Engineer: The target is small ribosomal subunit protein bS20 from Candidatus Dojkabacteria: MANTTSAKKAVRVSERRRSVNTRVSNSFKQARKAVTDAISAGDVKTAKSSLPKAYSQIDMAAKKGVIHKNTASRYKSRLSAKVKSAEATA

The starting nanobody, numbered sequentially along its chain, is: EVKLVESGGGLVQPGGSLRLSCAASGSSQKMARMGWYRQTPGKQRDLVADIRYSGKTNYGDSVKGRFTISRDNTKNTVYLQMNSLKPEDTAVYYCYGRTFFLSDYWGQGTQVTVSS

The predicted pose of the binder on its target:
């Protein structure tokens, strides 16, 4: 009885965690994509204005444990460098 | 992946004109720079002209005043108008492009021959 109830709770917790992780992962990936799509289109102004949201979503992903803190730092640094390079090349 | 497709080369008499075209295809991304280099046998490729997405141009010394580079950003296409052609302009002309992500692409080249 207790084992069956505990197993059903464990399944619900696992499914909820997976759902949250998927949403957080998609959100930061979409925010990063918005920056790189703007660069690809030659729209450096939009790329620059999109950076703060991308930083926020990358940091949220690290806070939720979806990515490691060191990975988040690397993603932010590389994204910033891409925008700077695109600006210099325009 | 970006592919550069050239057209407009050929044989022309001294003093004549040619117009080269090069379109970037295979991707919707815009090119930060596009341009033309030329090469004669036994020599390295030399800059003829390039043009930034902004329209800023840069010309090799030997072609200033005779050649005009332009681009159409909506078509991702670069043009080279070559006037007052000389036998010394005979070369293989290569289209060049650089993306905003700093990836470089080259066309296969088109022969321009200036001869009587």
């Amino acid at each position: 009885m207790a084992n069956t109830t505990s197993a059903k709770k464990a399944v619900r917790v696992s499914e909820r965690r997976r759902s949250v992780n998927t949403r957080v992962s998609n959100s930061f990936k979409q925010a990063r994509k918005a920056v790189t799509d703007a660069i690809s289109a030659g729209d450096v102004k939009t790329a620059k204005s999109s950076l703060p949201k991308a930083y926020s979503q990358i940091d949220m992903a690290a806070k939720k444990g979806v990515i490691h803190k060191n990975t988040a730092s690397r993603y932010k640094s590389r994204l910033s460098a891409k925008v700077k390079s695109a600006e210099a090349t325009a | 992946e970006v592919k550069l497709v050239e057209s407009g080369g050929g044989l022309v008499q001294p003093g004549g004109s040619l117009r080269l075209s090069c379109a970037a295809s295979g991707s919707s991304q815009k090119m930060a720079r596009m341009g033309w280099y030329r090469q004669t046998p036994g020599k390295q490729r030399d800059l003829v002209a390039d043009i930034r997405y902004s329209g800023k141009t840069n010309y090799g010394d030997s072609v200033k005043g005779r050649f005009t580079i332009s681009r159409d950003n909506t078509k991702n296409t670069v043009y080279l108008q070559m006037n007052s052609l000389k036998p010394e302009d005979t070369a293989v002309y290569y289209c060049y492009g650089r993306t905003f992500f700093l990836s470089d692409y080259w066309g296969q080249g088109t022969q321009v021959t200036v001869s009587s």

Everything said here about structures and binding comes from computation rather than measurement.

Is the variant with K30S and F100N better than the starting nanobody, worse, or the same?

Analyst: Far worse, by prediction. In the binder's CDR1, K30 makes a backbone hydrogen bond with target S40 and rests against A41. In CDR3, F100 covers target I39, G42, A86 and A90. The variant has no reliable pose. Asparagine probably suits that nonpolar patch poorly, but either mutation could be responsible.

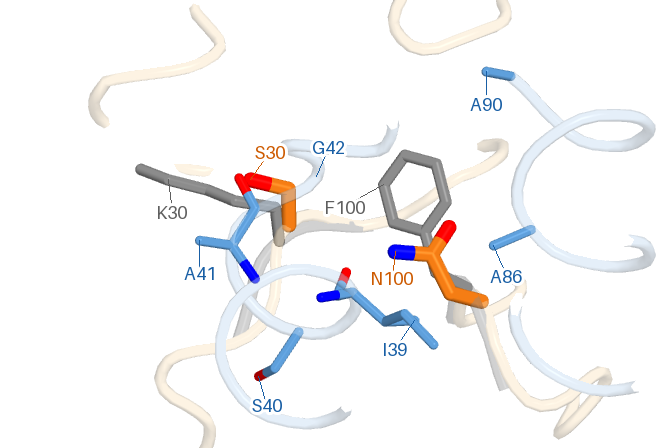
K30S and F100N overlaid on the parent's pose, with old side chains gray, new ones orange, and target residues, including I39, S40 and A86, blue. Throughout, dashed lines are the polar contacts of just the one model drawn; the text follows the consensus of the predictions, so the two can differ.

Engineer: What consequence do R52N, S54N and F101M have for binding?

Analyst: Predicted binding becomes weaker, and the pose uncertain. In the parent's CDR2, R52 grazes target A88, T89 and A90, and S54 hydrogen-bonds to the A90 backbone. Binder F101 lies against target T36, I39, S40 and K82. Flexible methionine may replace that ring poorly, though its effect isn't isolated.

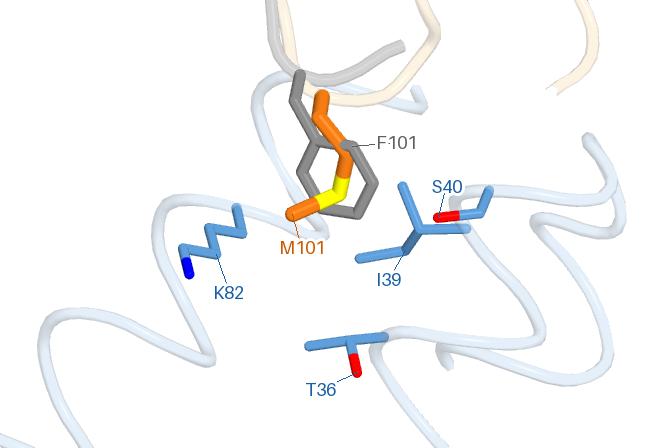
F101M with target T36, I39, S40 and K82.

Engineer: Does A32E represent an improvement?

Analyst: No, a large predicted regression. Binder A32, in CDR1, sits against target T89, and with glutamate no convincing pose emerges. A longer, charged side chain probably doesn't fit there.

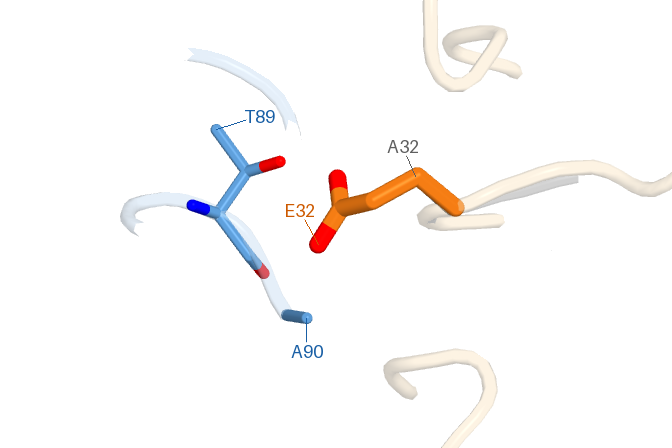
A32E with target T89 and A90.

Engineer: What happens to binding with F100T?

Analyst: It likely drops sharply, and the model finds no dependable pose. Threonine is presumably too small to bridge target I39 and A86, on separate helical stretches, as the phenylalanine ring does.

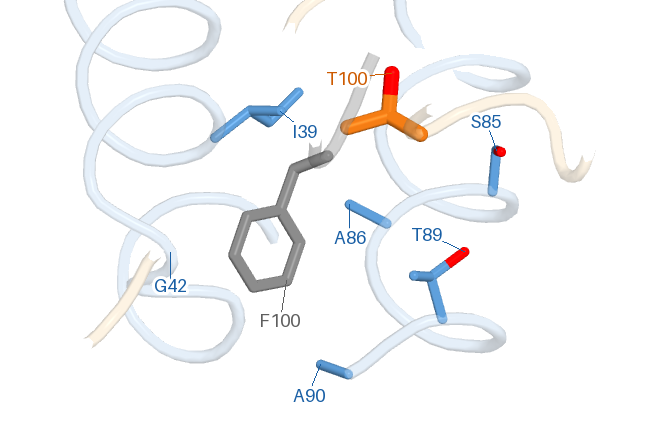
F100T with target I39, G42, A86 and A90.

Engineer: Is binding better after R52Y, or not?

Analyst: Not. It's predicted to be far worse, with no settled pose. Binder R52 only brushes the target's last residues, A88 to A90, so its contacts don't explain such a loss. Its positive charge or reach may matter.

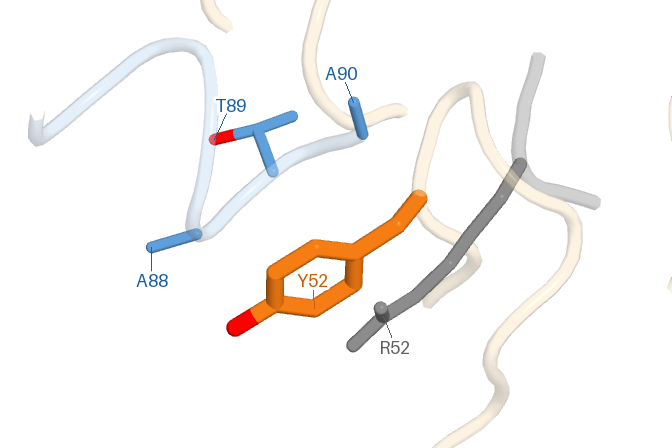
R52Y with target A88, T89 and A90.

Engineer: Is L102I better than the parent, worse, or the same?

Analyst: Better, in the prediction, and it becomes the parent. In CDR3, leucine touches target T89, while isoleucine also meets S85, a helical turn away. Branching nearer the backbone may suit that helix face.

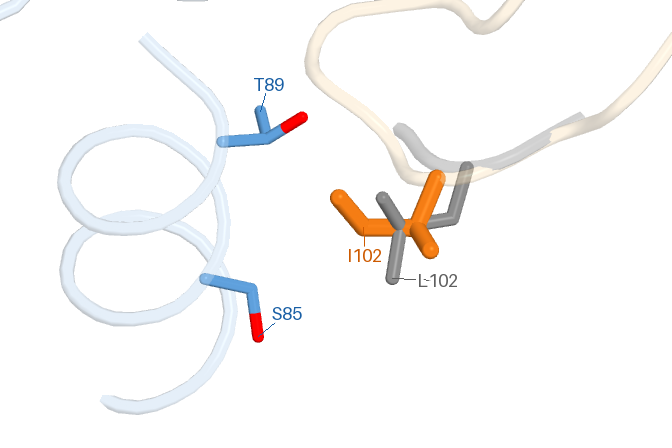
L102I with target S85 and T89.

Engineer: What do R52I, Y53H and F101M do to binding?

Analyst: It is expected to become much weaker. Binder R52 and Y53 make only glancing contacts, the latter with target A41 and G42, while F101 lies on T36, I39 and S40. The variant can't be placed reliably. Losing the arginine or the ring at 101 could each contribute.

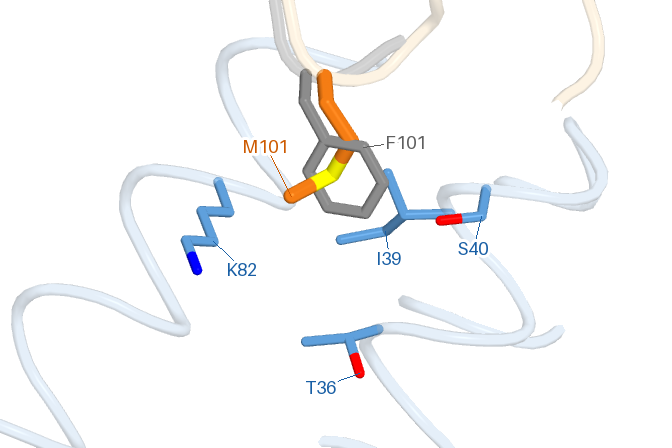
F101M with target T36, I39, S40 and K82.

Engineer: Do K30R, F100Y and F101H improve binding?

Analyst: Yes, a predicted improvement, and all are carried forward. Binder R30 keeps the backbone bond to target S40, adds a hydrogen bond to the A41 backbone, and reaches G42. Y100 covers the same target residues as phenylalanine: I39, G42, V44, A86 and A90. H101 retains the old packing while hydrogen-bonding to the target's S40 side chain and the backbones of T36 and S40.

Elsewhere in the binder, R52 gains a bond to the target's A90 backbone, and Q29 loses touch with target S40. Added hydrogen bonding plausibly explains the gain, but no single mutation can take the credit.

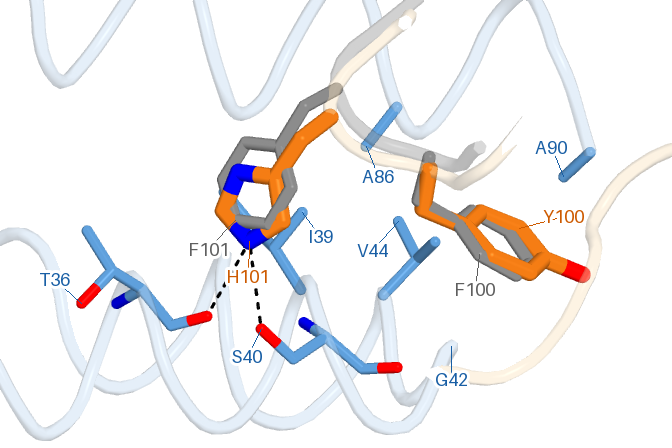
F100Y and F101H with target T36, I39, S40, V44 and A86.

Engineer: What happens with R52Y and T99Y?

Analyst: Binding likely falls steeply, with no trustworthy pose. The variant gives up the arginine that bonds to target A90 and adds bulk in CDR3, where T99 skims target T89. R52Y alone did badly earlier, so it may be explanation enough.

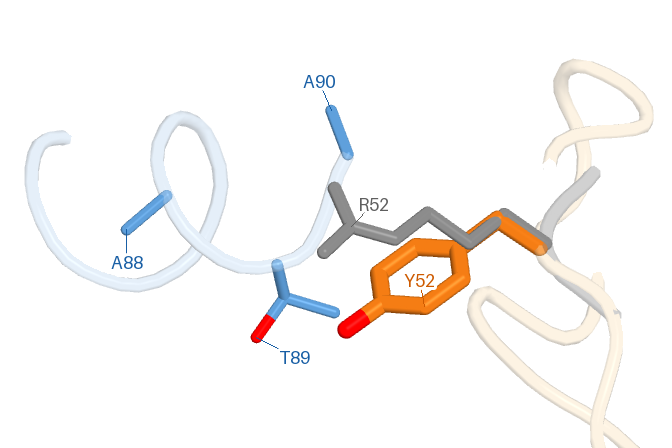
R52Y overlaid on the parent's pose, with target A88, T89 and A90.

Engineer: Is binding better after M31I and I102T, or not?

Analyst: Better, yes, as modelled, and this is the new parent. Binder residue 31, in CDR1, has no lasting target contact either way. T102 keeps target S85 but lets go of T89, while binder R33 gains a hydrogen bond to the target's A88 backbone. A small shift in the loops might allow that bond, though which mutation helps is unclear.

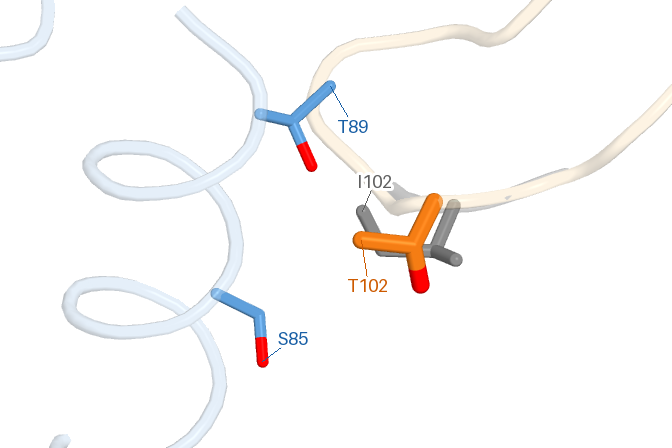
I102T with target S85 and T89.

Engineer: Is the variant with R30I, R33N and R52I better, worse, or the same?

Analyst: Far worse, by prediction, with no credible pose. These binder arginines all bond to target backbone: R30 at S40 and A41, R33 at A88 and T89, and R52 at A90. Isoleucine's side chain can't hydrogen-bond, and asparagine is probably too short to substitute.

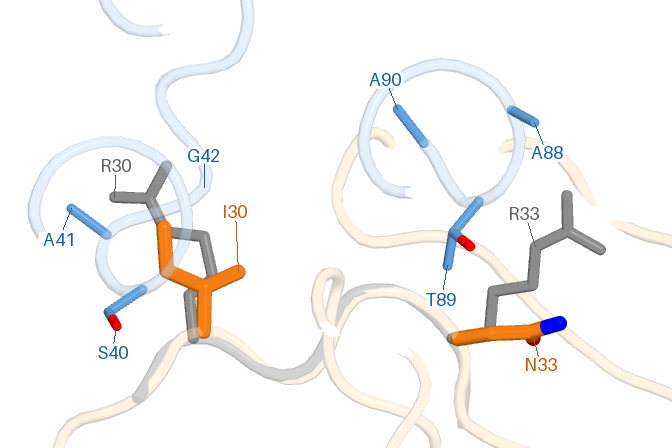
R30I and R33N overlaid on the parent's pose, with target S40, A41, A88 and T89.

Engineer: What consequence do R30N, R33L and R52S have?

Analyst: Computed binding becomes much weaker, and the pose is again unresolved. The same arginines go, with short polar residues now at 30 and 52. Polarity alone seems insufficient, perhaps because the target's exposed carbonyls favor long, positive donors, but the positions can't be judged separately.

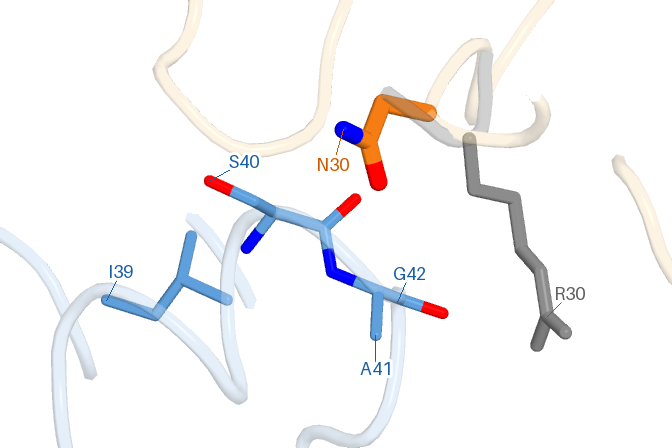
R30N overlaid on the parent's pose, with target I39, S40, A41 and G42.

Engineer: Does Y100L represent an improvement?

Analyst: No, a large predicted regression that leaves the pose in doubt. Leucine is nonpolar but lacks tyrosine's broad face. Together with F100T, this suggests the target patch around I39, V44 and A86 needs an aromatic ring.

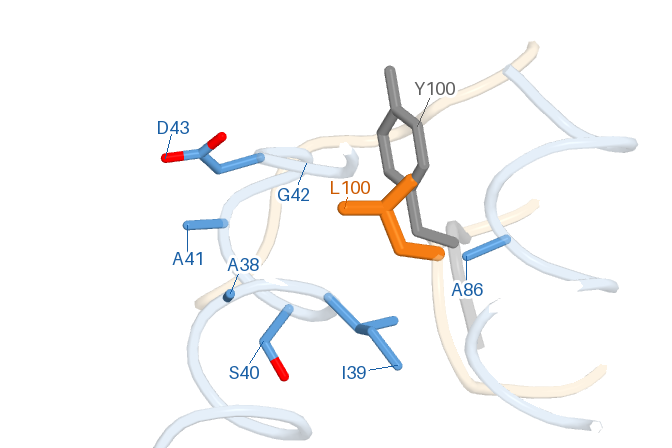
Y100L overlaid on the parent's pose, with target I39, G42 and A86.

Engineer: What happens with R30W, R98H and H101S?

Analyst: Binding likely goes far down, and no firm pose is found. Tryptophan may crowd target A41 and G42, histidine shortens the CDR3 side chain resting on target T89, and serine removes the ring bonded to target T36 and S40. Any of these could matter.

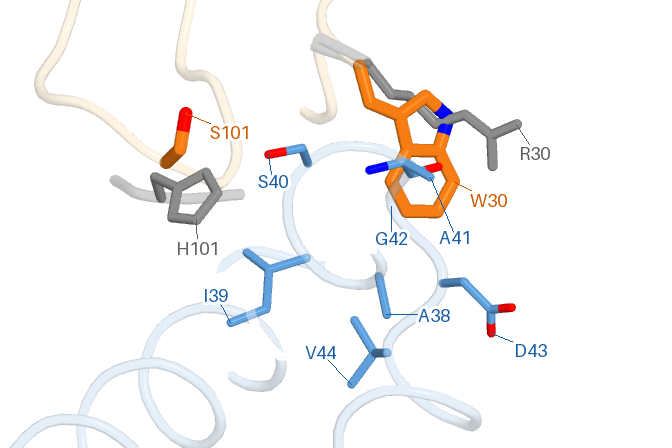
R30W and H101S overlaid on the parent's pose, with target I39, S40, A41 and G42.

Engineer: Is binding better after S28N and R98K, or not?

Analyst: Not better; it's predicted to be about unchanged, so the parent stays. Binder residue 28, in CDR1, makes no steady contact in either form. K98 leans on target T89 as arginine does, so another long, positive side chain seems to serve.

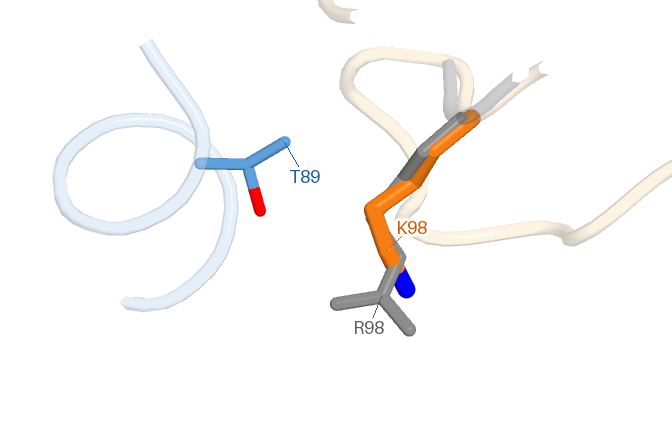
R98K with target T89.

Engineer: Is S103D better than the parent, worse, or the same?

Analyst: About the same in the prediction, and it isn't kept. Neither serine nor aspartate at this CDR3 position engages the target consistently, which probably explains why the charge is tolerated.

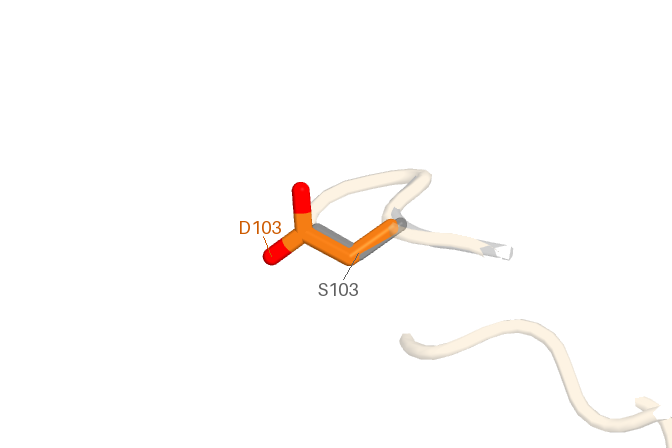
S103D, with no target residue close enough to draw.

Engineer: What do Y100F, H101N and T102L do to binding?

Analyst: Predicted binding becomes much weaker, with no clear pose. Binder F100 and L102 both appeared in the starting design, which makes H101N a suspect: asparagine can hydrogen-bond but has no ring to lay against target T36, I39 and S40. Still, the reversions may also cost something.

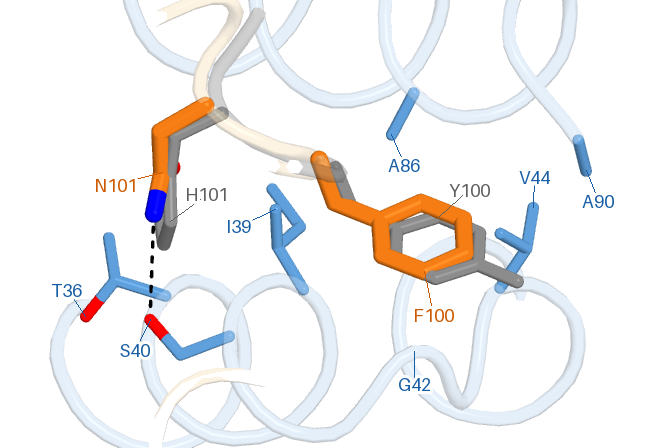
Y100F and H101N with target T36, I39, S40, V44 and A86.

Engineer: Does S28N alone improve binding?

Analyst: No; modelled binding is about level, and the parent stays. As before, binder residue 28 has no persistent contact with the target.

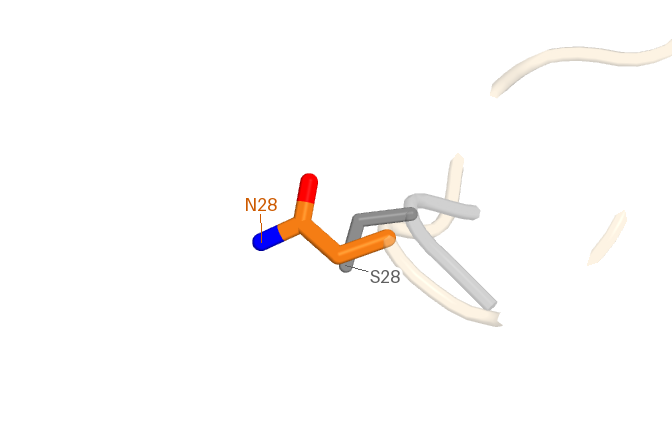
S28N, with no target residue close enough to draw.

Engineer: Which design is best overall?

Analyst: The one carrying K30R, M31I, F100Y, F101H and L102T. It is predicted to bind far better than the start, with a confidently modelled interface. Its sequence is: EVKLVESGGGLVQPGGSLRLSCAASGSSQRIARMGWYRQTPGKQRDLVADIRYSGKTNYGDSVKGRFTISRDNTKNTVYLQMNSLKPEDTAVYYCYGRTYHTSDYWGQGTQVTVSS

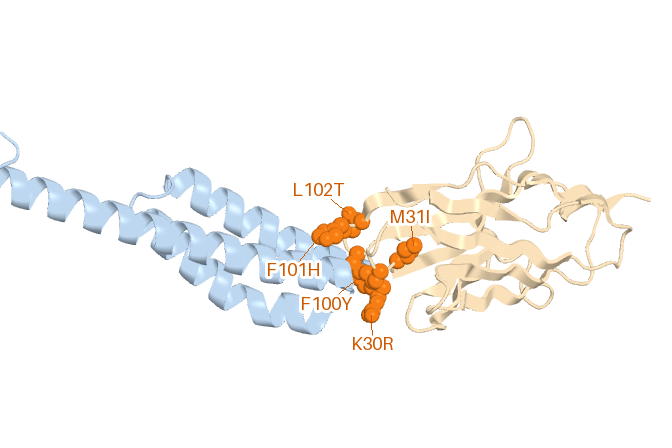
The final complex, with the target pale blue, the binder pale orange, and side chains that differ from the start as orange spheres.

Engineer: What does this target want from a binder?

Analyst: The predictions favor an aromatic ring at binder position 100, tyrosine in the best design, spanning the target's nonpolar patch at I39, G42, V44, A86 and A90. Next to it, they favor a ring at 101, with histidine adding hydrogen bonds to target T36 and S40, and a branched residue such as threonine at 102 against target S85.

Around that core, the favored design uses arginines to bond to target backbone: binder 30 at S40 and A41, 33 at A88 and T89, and 52 at A90. Of these, only 52 was changed alone. Binder 98 appears to accept arginine or lysine, while 28 and 103 tolerate the polar swaps tried.

The predictions argue against small or aliphatic residues at 100, glutamate at 32 and tyrosine at 52. Less directly, since those mutations came in combinations, they discourage removing the ring at 101 or replacing the backbone-binding arginines with short or nonpolar side chains.